# A nanobody on the strand surface of an archaeal ribonucleoprotein

The surface covered by the binder was built mostly of beta strands, with nonpolar side chains lying among charged ones. It belonged to a ribonucleoprotein from a Nitrosopumilaceae archaeon, and the binder was a nanobody of 122 residues. All structures and effects on binding described here were computed, and none was measured.

Target sequence: MQQNVGKEVLIRLKSNITAKGKLKNFDQHLNLSLKDGNVKSEEKTELFDSMLLRGSDILMVSLSNNDHSKLKH

Starting nanobody: QVQLVESGGGSAQPGGSLRLSCAVSGSINPGTVVGWFRQAPGKQRELVARIRIASGDTNYADSVKGRFTISRDNGWNTVYLQSNSLKPEDSAVYYCNVMKMLPDIDVVLSYWGQGTQVTVSS

The two are predicted to dock like this:
């Protein structure tokens, strides 16, 4: 996870919501901070400069690139 | 989405005053919090003041209590920081910040302005 700080990540959240942005940092509870991204539901996309989300809301974290099958070990 | 533009920065003498403005556009909700932060060269960005937009409840850093006042207009389109009794240590880039909670999940979205410089002569 630390080697991904500064990289763009795609995060699946509860309630069928996804977030995308640069990983700024994370803490011991896997609360994440993202920068310069968007949060997307079925009806709309909202841009943000920064986003704080709790680890308990996160279902999946992946790198945002062309080869998603290699994102996790 | 939310966009914001700061204005009102500039130079002041010690003991002087400046009024900073943050024009907020886009969709905000009653739980939105607007704050002013500042960052001097080589230092971390620090909270100066914040206001909960619907209730008007305010909070101030100890370093500015009694000297700075945060307020908003009736339409919630503009948030002000009235900065009185300025000191050289108040010199910094001042940033407006909007924090918006999404109602469906426990997530906070944050938006920042470009910043406005305040310089108090020493």
């Amino acid at each position: 996870m630390q080697q991904n700080v500064g990289k763009e990540v795609l995060i699946r959240l509860k309630s069928n919501i996804t977030a995308k942005g640069k990983l700024k940092n994370f803490d011991q509870h896997l609360n994440l901070s993202l920068k310069d991204g968007n949060v997307k539901s079925e009806e709309k996309t909202e841009l943000f400069d920064s986003m704080l989300l709790r680890g308990s809301d996160i279902l999946m974290v992946s790198l945002s690139n062309n080869d998603h099958s290699k994102l996790k070990h | 989405q939310v966009q914001l533009v700061e204005s009102g920065g500039g130079s002041a003498q010690p003991g002087g005053s400046l009024r900073l403005s943050c024009a907020v556009s886009g969709s905000i909700n009653p739980g939105t919090v607007v704050g002013w932060f500042r960052q001097a060269p080589g230092k971390q960005r620090e909270l100066v003041a914040r206001i909960r937009i619907a209730s008007g409840d305010t909070n101030y850093a100890d370093s500015v209590k009694g000297r700075f006042t945060i307020s908003r207009d009736n339409g919630w389109n503009t948030v002000y920081l009235q900065s009185n009794s300025l000191k050289p240590e108040d010199s910094a880039v001042y940033y407006c910040n909007v924090m918006k909670m999404l109602p469906d999940i426990d997530v906070v979205l944050s938006y920042w302005g470009q910043g406005t410089q305040v310089t108090v002569s020493s």

Numbering runs sequentially along each chain, without an antibody scheme. In the starting model, the binder's CDR3 lay along the target like an added strand, with V108 and S110 hydrogen bonding backbone to backbone with target D49, S50 and L52. Binder K100 and D106 formed salt bridges with target E46 and R54, respectively. Each candidate was made from the running best and compared with it.

## The paired strand and the CDR3 loop

For S110I, the predicted outcome was a gain of affinity. Isoleucine kept serine's backbone hydrogen bonds to target D49 and S50 and its packing on S50, and it also reached L52. Elsewhere, binder I105 came to rest against target K14. A nonpolar, beta-branched side chain suits a strand and could plausibly cover the neighboring leucine better than serine did. This candidate became the running best.

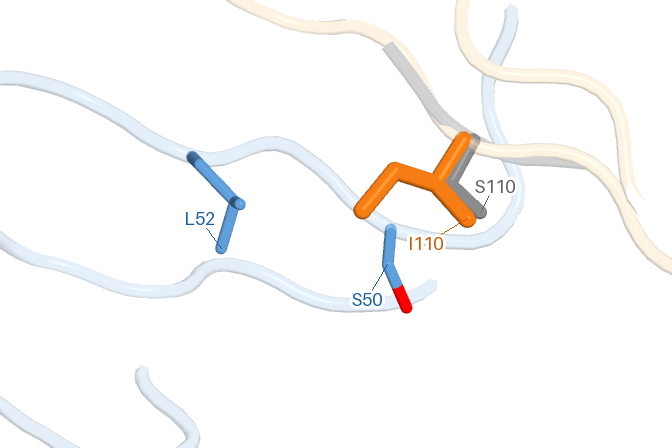
S110I beside target S50 and L52, with the old side chain in gray, the new one in orange and target residues in blue. The close-ups each come from a single predicted structure, whose polar contacts are dashed; only those that persist from model to model count as bonds in the text.

L102G left the modelled interaction with the target about as strong as before. The leucine had only grazed target V39, and glycine made no lasting contact. Binder P103 settled against target I17, V39 and S41, while I105 lost L13 and K14, and D106 lost its backbone hydrogen bond to D57. These gains and losses may have cancelled, and the substitution was not kept.

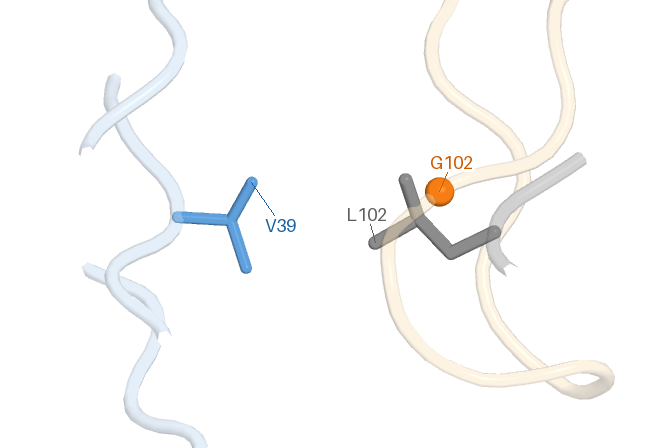
L102G shown with target V39.

Predicted affinity following D106N was maintained. Asparagine still packed on target R54 and kept the backbone hydrogen bond to D57, though binder I105 slipped off L13. Removing the charge ended both the salt bridge with R54 and an unfavorable approach to the acidic D57, so one effect may have offset the other. The running best kept its aspartate.

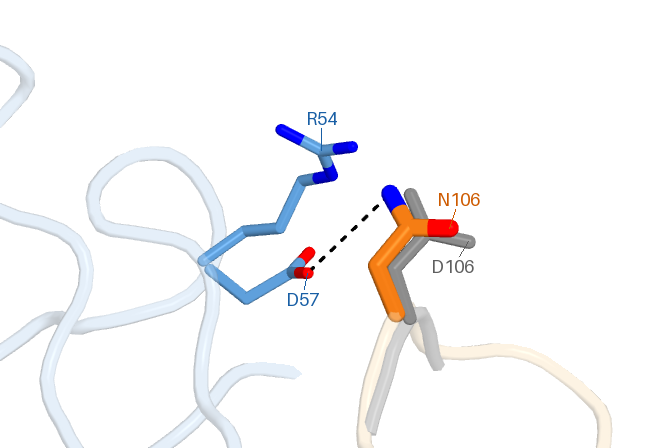
D106N shown with target R54 and D57.

The D106H/L109V candidate was judged far worse in predicted binding and was dropped. Binder D106 had paired with target R54, and L109 had lain against V39, E46, F48 and M51. No reliable bound arrangement emerged for the variant, so its contacts could not be read. A shorter valine might have underfilled that nonpolar patch, but its effect could not be separated from the histidine's.

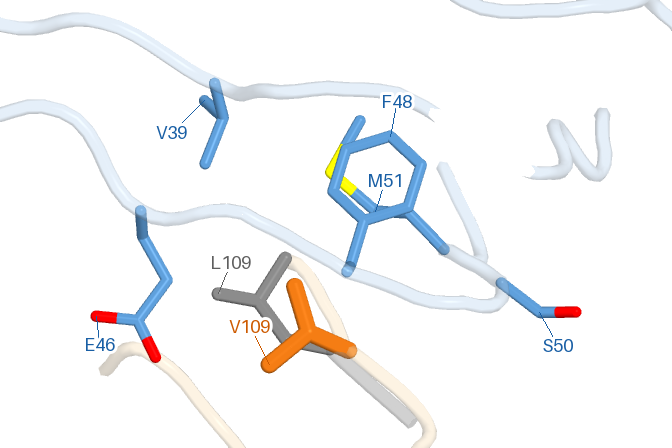
L109V shown with target V39, E46, F48, S50 and M51.

K100Y brought a predicted loss of affinity. Lysine had formed a salt bridge with target E46, whereas the uncharged tyrosine found no stable partner. Binder L109 and Y111 also lost their contacts with E46, which suggested that the lysine helped position the glutamate for its neighbors. K100 stayed.

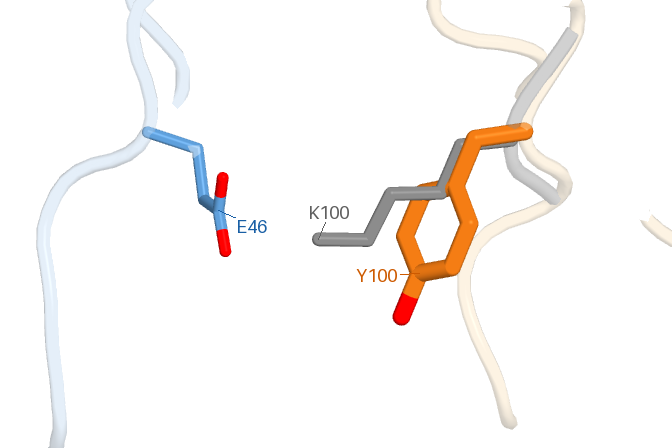
K100Y shown with target E46.

D104Y left the computed strength of the interaction essentially unchanged. At the tip of the binder's loop, aspartate had brushed target S15, and tyrosine leaned on I17 instead. The added nonpolar contact apparently offered little net benefit, and it was not carried forward.

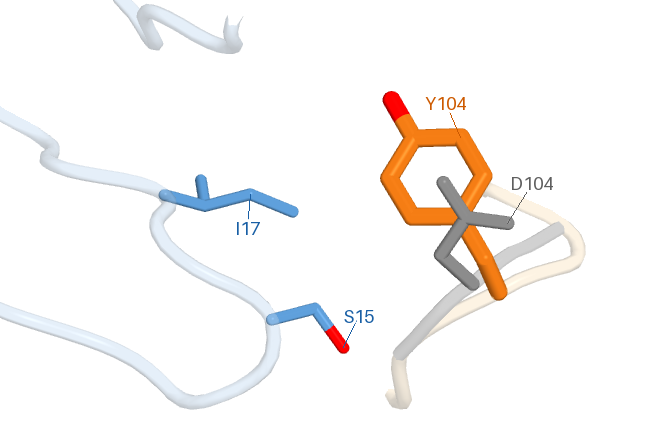
D104Y shown with target S15 and I17.

With V108T, expected affinity held steady. Threonine resembles valine in shape but carries a hydroxyl, and both residues bonded to target L52 through the backbone. A contact made by the main chain would be expected to tolerate such an exchange. Valine was retained.

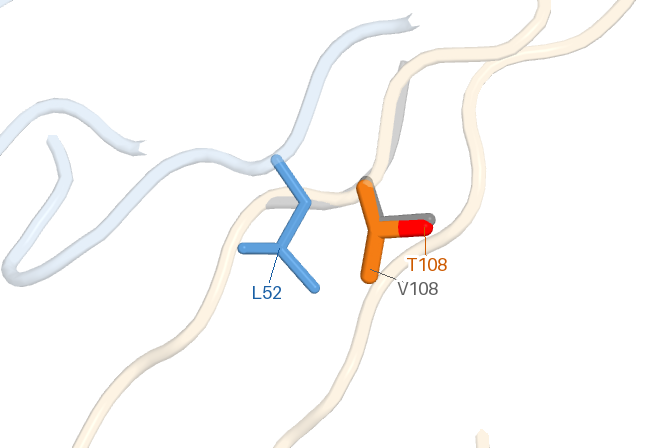
V108T shown with target L52.

## The two ends of the paired strand

The Y111W candidate was judged better in predicted binding. Tyrosine had hydrogen bonded to target E46 and to the backbone of L47 while packing on L47 and F48. Tryptophan gave up the bond to E46 and packed against that residue instead, keeping the other contacts. Binder Q1 gained a hydrogen bond to the L47 backbone, and L109 lost touch with E46. The broader ring probably covered this patch more fully, and the candidate became the running best.

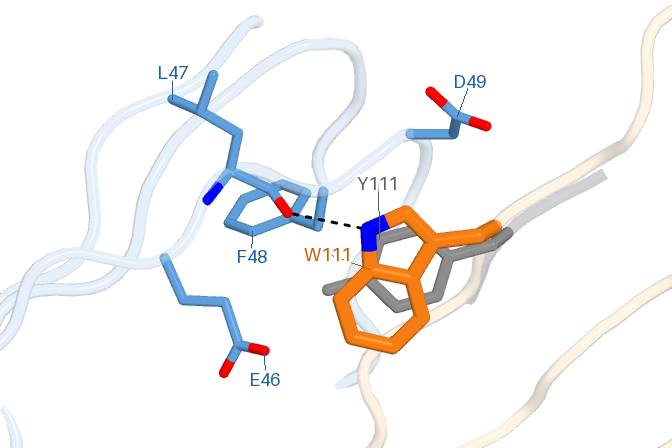
Y111W shown with target E46, L47, F48 and D49.

For V34I/V107A, the prediction was a gain of affinity. Binder position 34, in CDR1, made no lasting target contact with either side chain. In CDR3, V107 had packed on target M51 and L53, whereas alanine only skimmed M51, L52, L53 and D57. Lighter contact did not explain the improvement, and neither substitution was tested alone. Both were carried forward.

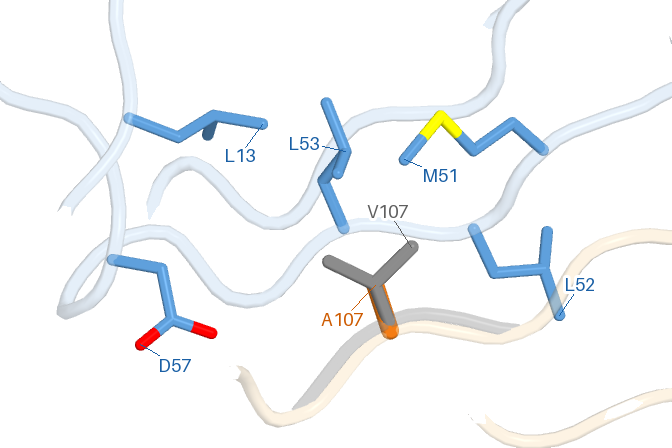
V107A shown with target L13, M51, L52, L53 and D57.

W111Y, which restored the original tyrosine, weakened the modelled interaction. The smaller ring kept its contacts with target L47 and F48, but it neither packed on E46 nor recovered its earlier hydrogen bond there. Binder L109 touched E46 again, apparently without making up the difference. The reversal supported the value of the larger ring, and tryptophan stayed.

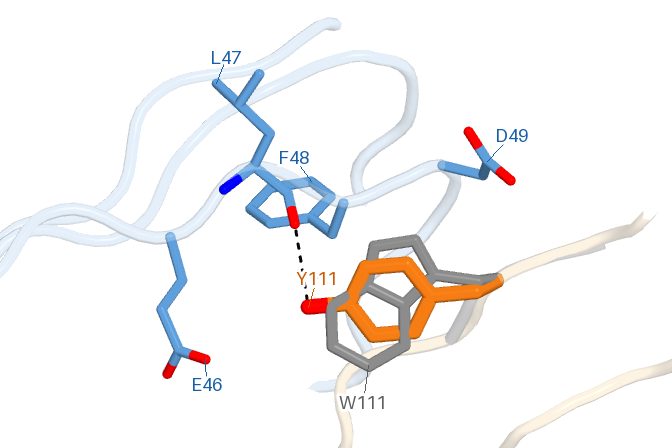
W111Y shown with target E46, L47, F48 and D49.

## The CDR3 tip and the strand side chains

Predicted affinity increased following D104P. Aspartate had made only glancing contact with target S15 and I17. Proline packed on S15, and binder L102 now rested on V39. Because proline restricts the backbone, it may have held the loop in a shape that fitted this surface, something tyrosine's bulk would not have supplied. This candidate became the running best.

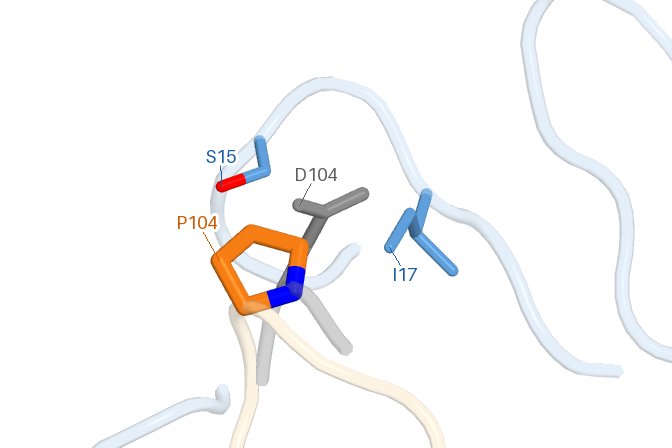
D104P shown with target S15 and I17.

The V108L candidate was judged equivalent in predicted binding. Leucine preserved the backbone hydrogen bond with target L52 and added packing against the same residue. As with threonine, the backbone pairing seemed to matter more than the side chain. Valine remained in place.

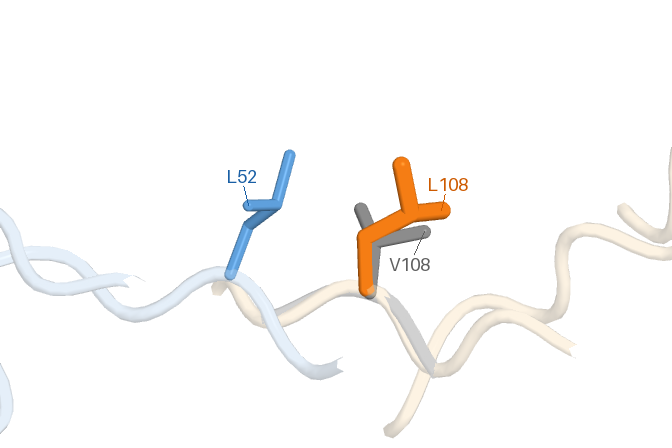
V108L shown with target L52.

S27R/L109I gave a predicted loss of affinity and was set aside. In the binder's CDR1, serine had lightly touched target K44 and E46, and arginine held no contact. Isoleucine at 109 met the same V39, F48 and M51 as leucine had. Either its different shape or the new charge at 27 could have been responsible, and the contacts did not settle which.

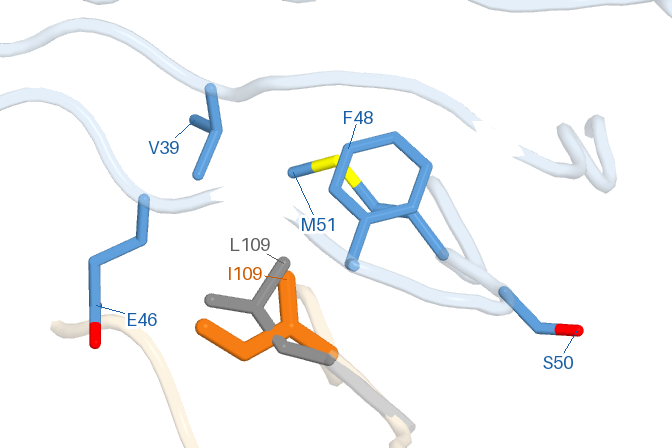
L109I shown with target V39, E46, F48, S50 and M51.

I110L weakened the computed interaction. Leucine made the same backbone hydrogen bonds to target D49 and S50 and the same packing contacts with S50 and L52, so the contacts offered no explanation. One possibility was that isoleucine's beta branch, which both serine and leucine lack, favored the extended strand. Isoleucine was kept.

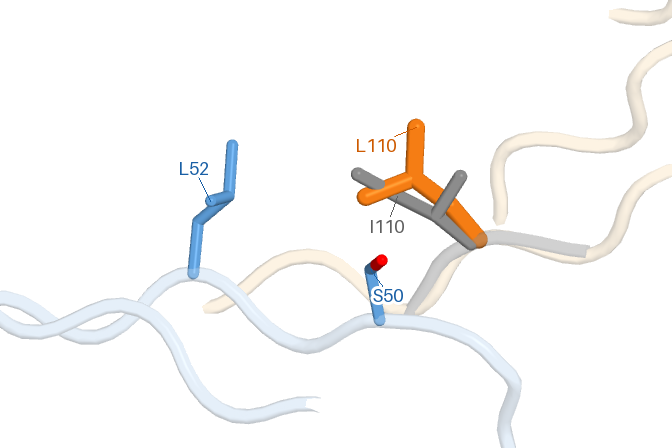
I110L shown with target S50 and L52.

Expected affinity fell sharply following V108L/L109P, and the pair was discarded. Binder V108 had bonded to the backbone of target L52, and L109 had packed on V39, F48 and M51, but the variant could not be placed on the target with confidence. V108L alone had been neutral in the same design, which pointed to the proline. Lacking an amide hydrogen and fitting poorly within strands, it probably disrupted the pairing as well as removing leucine's packing.

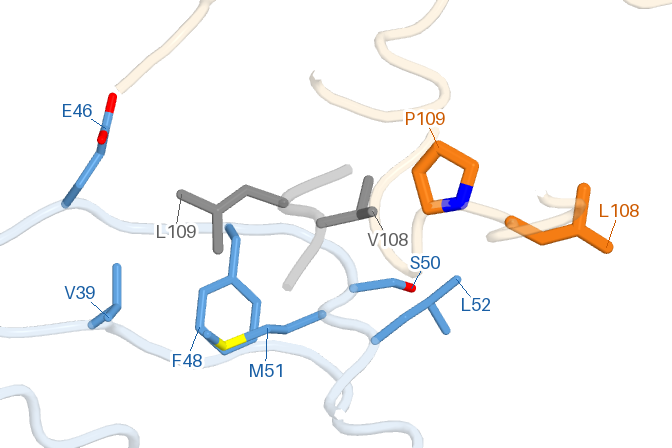
V108L/L109P laid onto the earlier design's pose, with target V39, E46, F48, S50, M51 and L52.

The L109W candidate was judged far worse in predicted binding. Leucine had fitted against target V39, F48 and M51, while tryptophan yielded no dependable model of the complex. The large, rigid ring may have been too bulky to sit there with the strands paired. Leucine stayed.

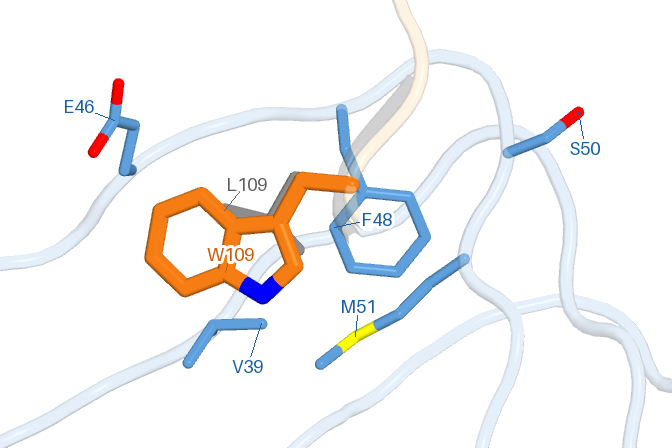
L109W shown with target V39, E46, F48, S50 and M51.

For P104A, the predicted outcome was a loss of affinity. Alanine did not hold proline's contact with target S15. Binder L102 also left V39, and I105 left K14 and D57, although D106 gained a backbone hydrogen bond with R54. Changes spread across the loop were consistent with proline shaping it, and proline was retained.

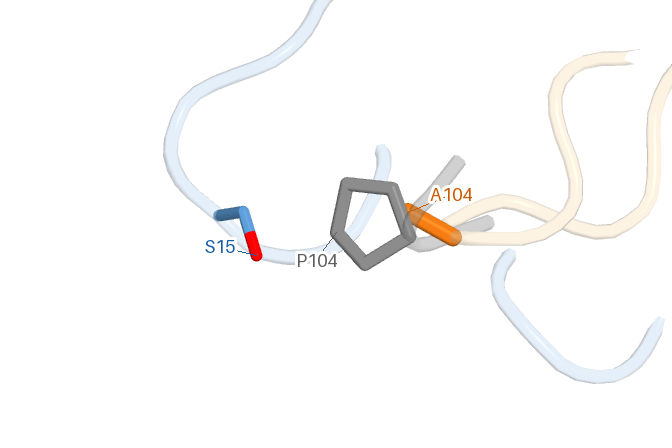
P104A shown with target S15.

L109Y greatly weakened the modelled interaction and was not kept. Tyrosine still touched target V39 and M51 but lost leucine's contact with F48. Binder L102 came away from V39, and K100 moved from the like-charged K44, a relief that evidently did not compensate. Together with the other variants at 109, this suggested a site that matched leucine's size and shape closely.

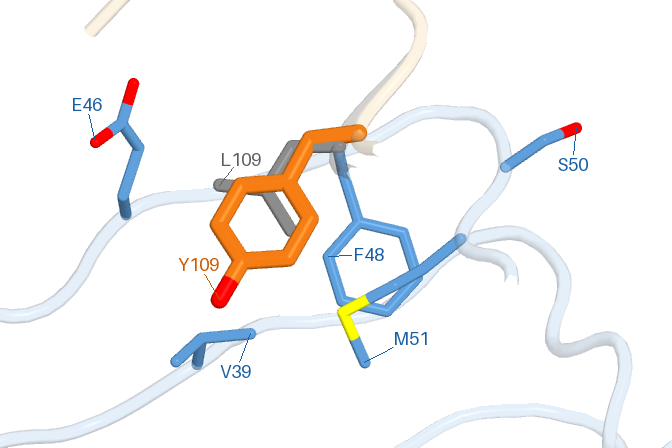
L109Y shown with target V39, E46, F48, S50 and M51.

## The whole interface

The best design overall carried V34I/D104P/V107A/S110I/Y111W. Its predicted binding was far better than that of the starting nanobody, and its interface was modelled with confidence.

Final nanobody: QVQLVESGGGSAQPGGSLRLSCAVSGSINPGTVIGWFRQAPGKQRELVARIRIASGDTNYADSVKGRFTISRDNGWNTVYLQSNSLKPEDSAVYYCNVMKMLPPIDAVLIWWGQGTQVTVSS

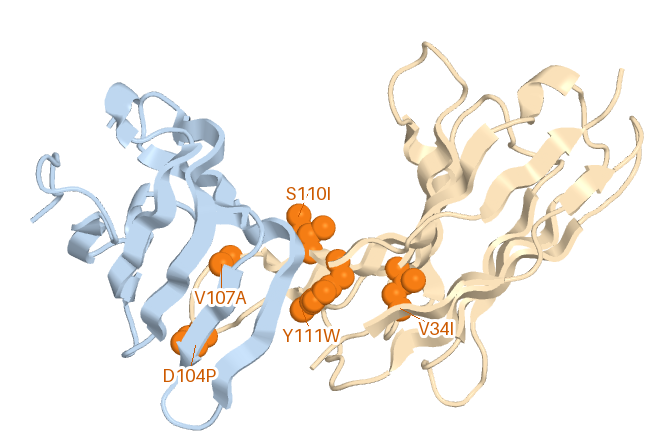
The final complex, with the target in pale blue, the binder in pale orange and side chains that differ from the start as orange spheres.

The predictions favored a CDR3 that paired with the target's backbone from D49 to L52 through binder positions 108, 110 and 112. Along that strand, they favored leucine at 109 against target V39, F48 and M51, isoleucine at 110 over S50 and L52, and tryptophan at 111 across E46, L47 and F48. Lysine at 100 supplied a positive charge for target E46, and proline at 104 appeared to shape the tip beside S15. I34 and A107 were supported only as a pair.

Binder positions 102, 106 and 108 were more forgiving, accepting glycine, asparagine, and threonine or leucine, respectively. The predictions argued most strongly against aromatic rings or proline at 109, and candidates with valine or isoleucine there also fared worse, though each carried a second substitution. Tyrosine at 100 or 111, alanine at 104, and serine or leucine at 110 were also best avoided.